# Side-chain replacements in a minibinder against a Vibrio cholerae fimbrial protein

The target is a fimbrial protein from Vibrio cholerae.

Target sequence: MNFKKNMLTSAFIMFASASAIAAPKTSTVQLNLSAVVPDSSFAFELKGLASNVTVNLDYVGGKFVDKVLPMQFTGKADATNDLKASLLKNTLANGADTLDLDVTVVDGLDSTKLTKLSFSPATIASGTADAQKVYENLKLKLSQPAGKTLQSGEYKGTVAVLFEAGI

Starting binder sequence: SKEEILERLYALFKDLEDEFRRKYRAAKSDKARRALTRKFRRSLRNSARFVVETNNPDMDDEDIEEEAREIVEAYIKVSLPRFDEQ

All structures and binding effects described here are computed predictions rather than measurements.

## Tyrosine in place of Phe40

Tyrosine in place of the binder's Phe40 does essentially nothing to predicted binding relative to the starting design, our first reference. Either ring rests against target Ile167 from helix 2, and the added hydroxyl finds no partner on the target. Phe40 stays.

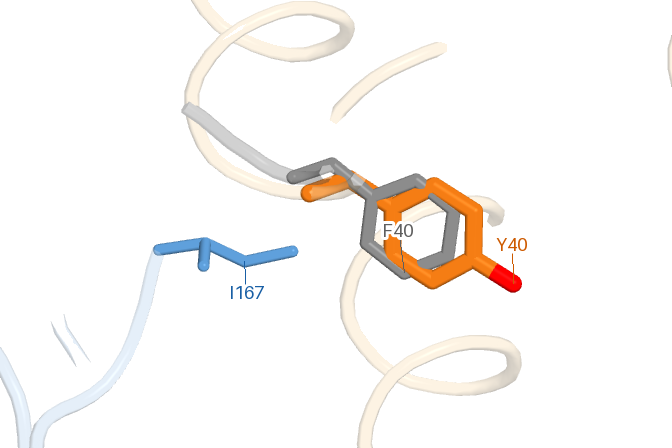
Tyrosine (orange) in place of Phe40 (gray), with target Ile167 (blue). Each close-up shows one of several predicted models, with close polar atoms joined by dashes; the text goes by what most predictions agree on, which may be fewer bonds.

## Serine in place of Asp15

Serine in place of Asp15, in binder helix 1, produces looser predicted binding than the reference. The aspartate forms a salt bridge with target Lys84 and touches Pro121, though it lies near the like charge of Glu164. The variant cannot be placed reliably, so we can only infer that serine is too short to engage the lysine.

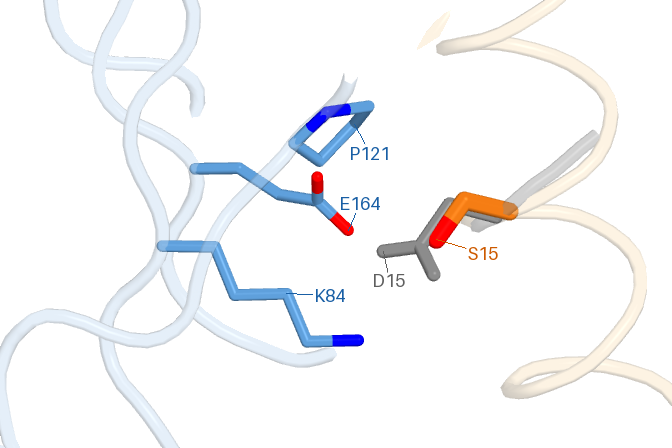
Serine in place of Asp15, laid onto the reference pose, with target Lys84, Pro121 and Glu164.

## Isoleucine in place of Leu12

With isoleucine in place of Leu12, the design is a stronger predicted binder. This helix 1 position keeps its contact with target Leu162 and adds Ser86, suggesting that a side chain branched closer to the backbone fits these strands better. This variant becomes the reference.

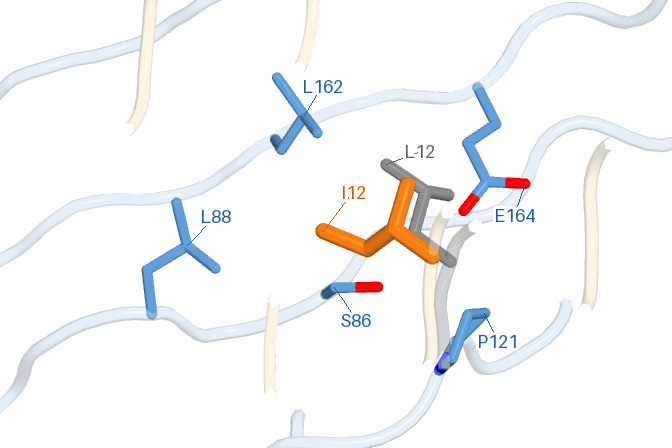
Isoleucine in place of Leu12, with target Ser86, Leu88, Pro121, Leu162 and Glu164.

## Leucine in place of Arg42

What leucine in place of the binder's Arg42 does to predicted binding is reduce it. Both helix 2 side chains lie against target Pro38, so the contacts do not explain the loss. Arg42 stays.

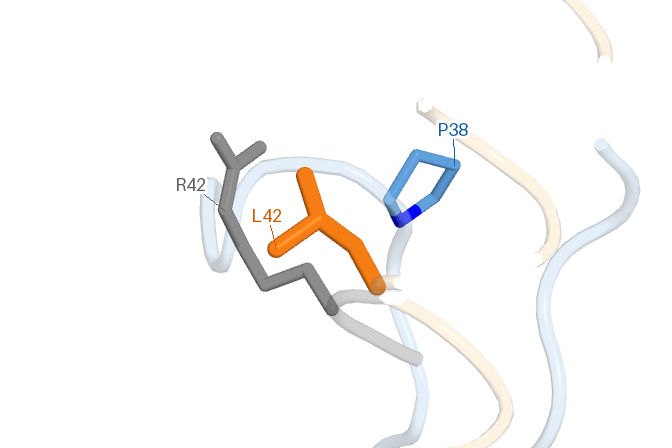
Leucine in place of Arg42, with target Pro38.

## Alanine in place of Arg8

Alanine in place of Arg8, in binder helix 1, produces far looser predicted binding. Arginine lies along target Leu88 and Phe119 and hydrogen-bonds to the Leu88 backbone, whereas alanine reaches only Phe119. Elsewhere, binder Thr54 gains a backbone hydrogen bond with target Lys89, and binder Phe50 loses target Ala160. Letting go of Leu88 is probably the main cost.

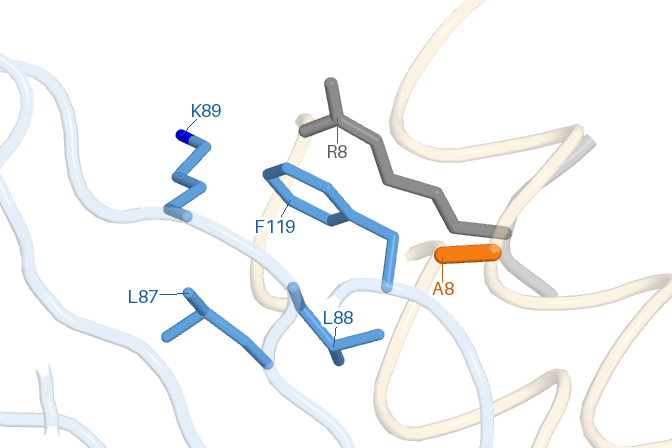
Alanine in place of Arg8, with target Leu87, Leu88, Lys89 and Phe119.

## Phenylalanine in place of Asn55

The variant with phenylalanine in place of Asn55 is a far stronger predicted binder. In the reference, this helix 2 asparagine only grazes target Lys89; the ring settles against it, plausibly along the lysine's hydrocarbon stem. Binder Thr54 also gains contact with target Leu88, while binder Phe50 loses target Ala160 and Val161. The reference now carries Ile12 and Phe55.

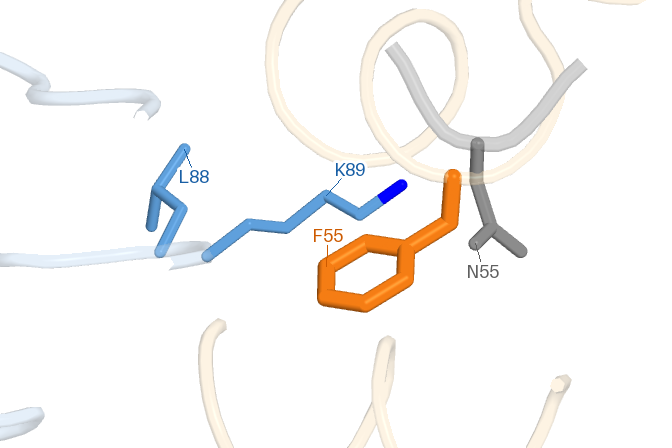
Phenylalanine in place of Asn55, with target Leu88 and Lys89.

## Methionine in place of Ser47

Methionine in place of the binder's Ser47 sharply reduces predicted binding. The small helix 2 serine sits just within reach of target Val36, Leu162 and Glu164. Methionine may overfill that space, but without a dependable model of the bound variant, crowding remains a guess.

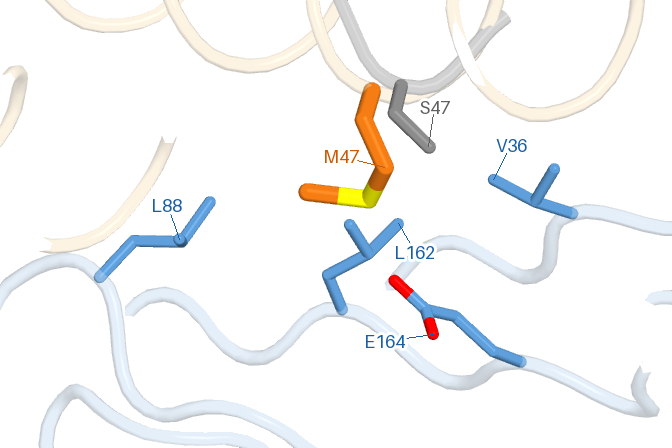
Methionine in place of Ser47, laid onto the reference pose, with target Val36, Leu88, Leu162 and Glu164.

## Aspartate in place of Phe55

Aspartate in place of the binder's Phe55 produces much looser modelled binding. It does form a salt bridge with target Lys89, while binder Ser47 gains target Val36 and binder Phe50 recovers target Ala160 and Val161. But the ring is gone, and binder Thr54 loses target Leu88. Since asparagine also does far worse than phenylalanine, nonpolar contact seems worth more here than a polar partner for the lysine.

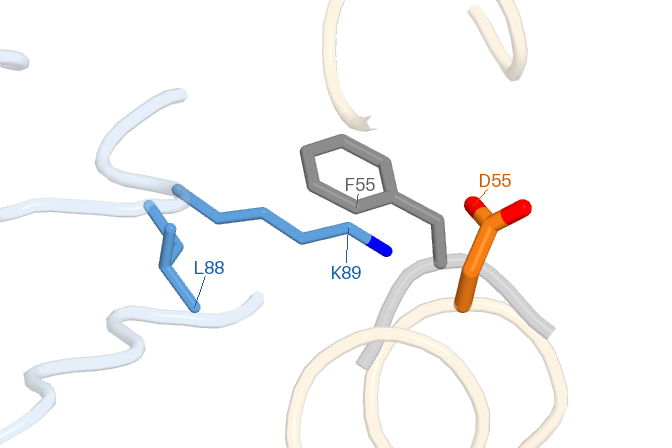
Aspartate in place of Phe55, with target Leu88 and Lys89.

## Glutamate in place of Arg34

With glutamate in place of Arg34, the binder is predicted to be about as effective as the reference. Neither helix 2 side chain makes lasting contact with the target, which is presumably why reversing the charge matters so little. Arg34 stays.

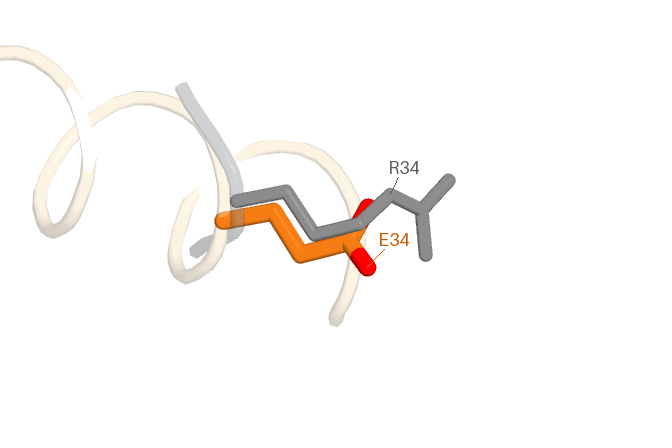
Glutamate in place of Arg34, with no target residue near enough to draw.

## Aspartate in place of Glu19

Aspartate in place of Glu19, in binder helix 1, does essentially nothing to computed binding. The shorter acid loses target Gly166 but still touches Ile167 and hydrogen-bonds to its backbone, while binder Ser47 gains target Val36. These small changes appear to balance, and Glu19 stays.

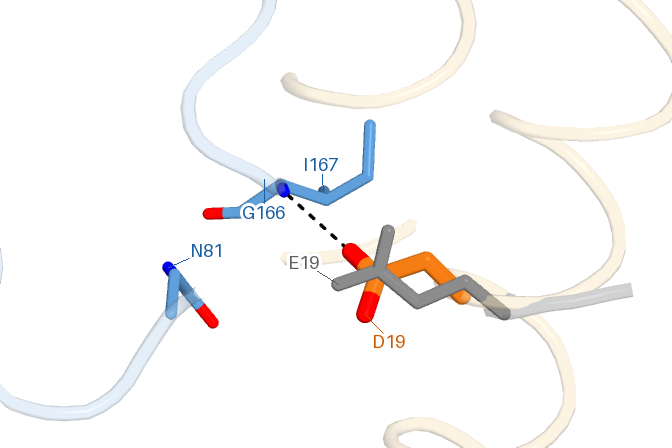
Aspartate in place of Glu19, with target Asn81, Gly166 and Ile167.

## Tyrosine in place of Thr54

Tyrosine in place of Thr54, in binder helix 2, produces far looser predicted binding. It keeps threonine's contacts with target Leu88 and Lys89 and extends to Asn32 and Ala160. However, binder Val51 loses target Leu88, and binder Phe55 loses target Lys89. The bulky ring seems to gain its contacts by displacing more valuable neighbours.

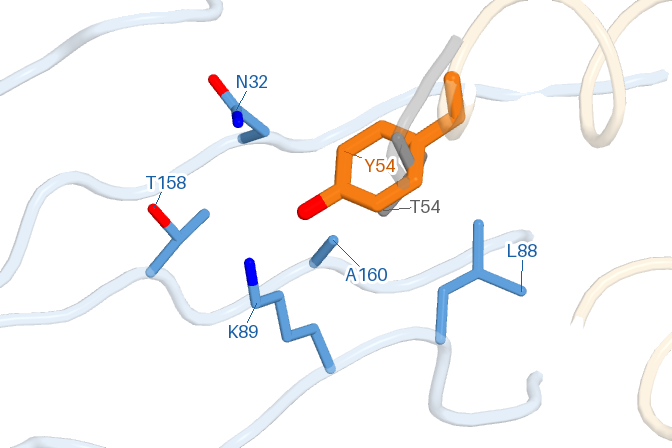
Tyrosine in place of Thr54, with target Asn32, Leu88, Lys89, Thr158 and Ala160.

## Arginine in place of Phe20

The variant with arginine in place of Phe20 is expected to bind about as well as the reference. Either helix 1 side chain merely brushes target Ile167. Binder Leu36 gains contact with that isoleucine as binder Leu16 loses it, apparently an even exchange. Phe20 stays.

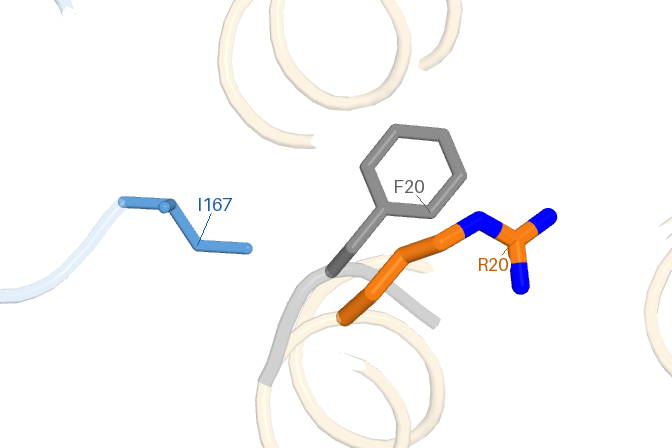
Arginine in place of Phe20, with target Ile167.

## Leucine in place of Arg8

Leucine in place of the binder's Arg8 greatly reduces predicted binding. Like alanine, it keeps target Phe119 but neither touches Leu88 nor bonds to its backbone, and binder Thr54 again gains a backbone hydrogen bond with target Lys89. Nonpolar bulk apparently cannot substitute for arginine's reach and hydrogen-bonding tip.

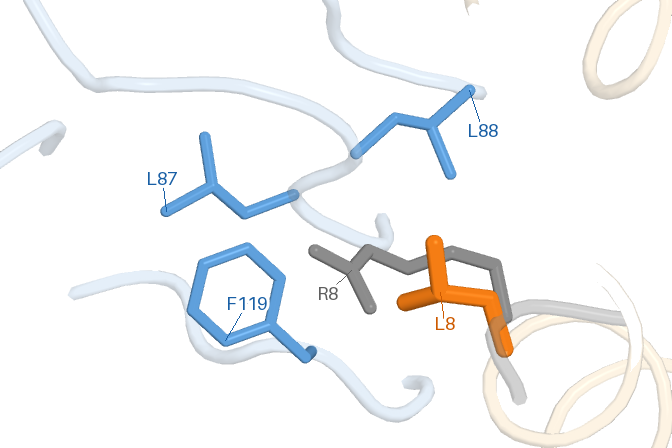
Leucine in place of Arg8, with target Leu87, Leu88 and Phe119.

## Lysine in place of Glu19

Lysine in place of the binder's Glu19 produces about equivalent predicted binding. It gives up target Gly166 and Ile167, but forms a salt bridge with Glu164, touches Ala165 and hydrogen-bonds to that residue's backbone. This stretch of the target seems to accommodate either charge. The reference is unchanged.

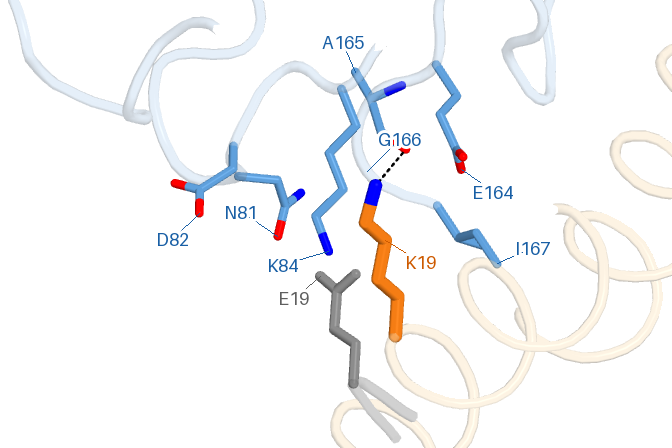
Lysine in place of Glu19, with target residues including Glu164, Ala165, Gly166 and Ile167.

## Asparagine in place of Asp15

With asparagine in place of Asp15, the binder is about equally effective in the predictions. The amide still touches target Lys84 and Pro121, trades the salt bridge for a hydrogen bond to Lys84, and removes the like charge near Glu164. Taken with serine, this suggests that reaching the lysine matters more than carrying a charge. Asp15 stays.

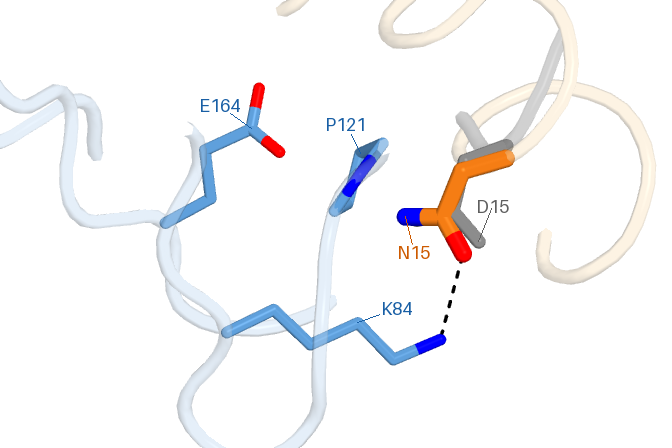
Asparagine in place of Asp15, with target Lys84, Pro121 and Glu164.

## Glutamine in place of Arg42

Glutamine in place of the binder's Arg42 leaves predicted binding essentially unchanged. In this reference, arginine touches target Pro38, bonds to its backbone and forms a salt bridge with Asp39. Glutamine keeps only the packing against Pro38, while binder Leu16 gains target Glu164. Given the leucine result, a long polar side chain may suit this position, charged or not. Arg42 stays.

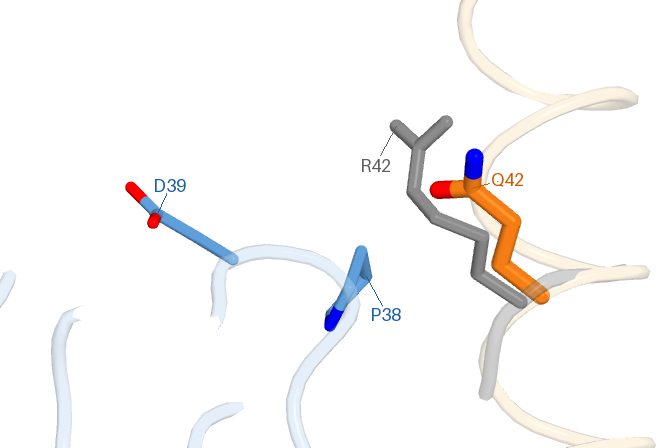
Glutamine in place of Arg42, with target Pro38 and Asp39.

## Glutamate in place of Phe50

Glutamate in place of Phe50, in binder helix 2, produces tighter predicted binding. The ring lies across target Asn32, Ser34, Leu88 and Leu162; glutamate keeps Ser34 and Leu162, adds Val36 and hydrogen-bonds to Ser34. Satisfying that serine may explain the gain, though other contacts shift too. Binder Lys23 gains target Ile167, binder Thr54 makes a backbone hydrogen bond with target Lys89, and binder Ile12 loses target Leu162. The replacement is kept.

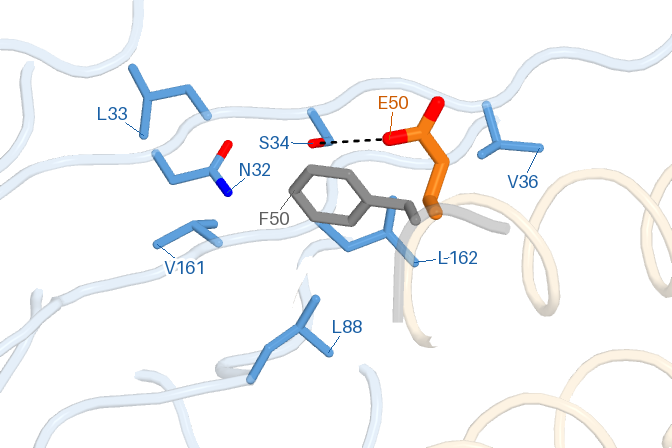
Glutamate in place of Phe50, with target residues including Asn32, Ser34, Val36, Leu88 and Leu162.

## Ile12, Glu50 and Phe55 together

The best design carries these three replacements. It is predicted to bind far better than the start, and its interface is modelled with confidence.

Final binder sequence: SKEEILERLYAIFKDLEDEFRRKYRAAKSDKARRALTRKFRRSLRNSAREVVETFNPDMDDEDIEEEAREIVEAYIKVSLPRFDEQ

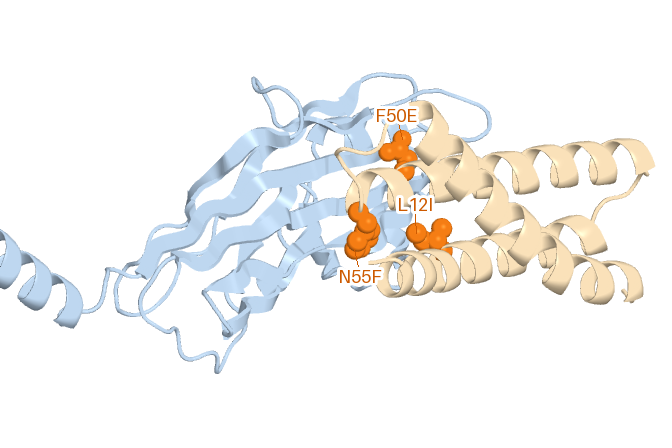
The whole final complex, with the target pale blue, the binder pale orange, and binder Ile12, Glu50 and Phe55 as orange spheres.

## What the predictions favor

Most of the large predicted effects centre on target Leu88 and Lys89. There the predictions favor arginine at binder position 8 to reach the Leu88 backbone, phenylalanine at 55 to lie against Lys89, and a compact threonine at 54. Along the neighbouring target strands, they favor a binder with isoleucine at 12, a small residue at 47, glutamate at 50 facing target Ser34, and aspartate or asparagine at 15 facing target Lys84.

The target's loops appear more forgiving. Binder position 42 accepts arginine or glutamine, 19 takes either charge, and 40 takes either ring tested, while the replacements at 20 and 34 matter little.

The predictions argue against alanine or leucine at binder position 8, serine at 15, leucine at 42, added bulk at 47 or 54, and a small polar residue at 55, even one that forms a salt bridge.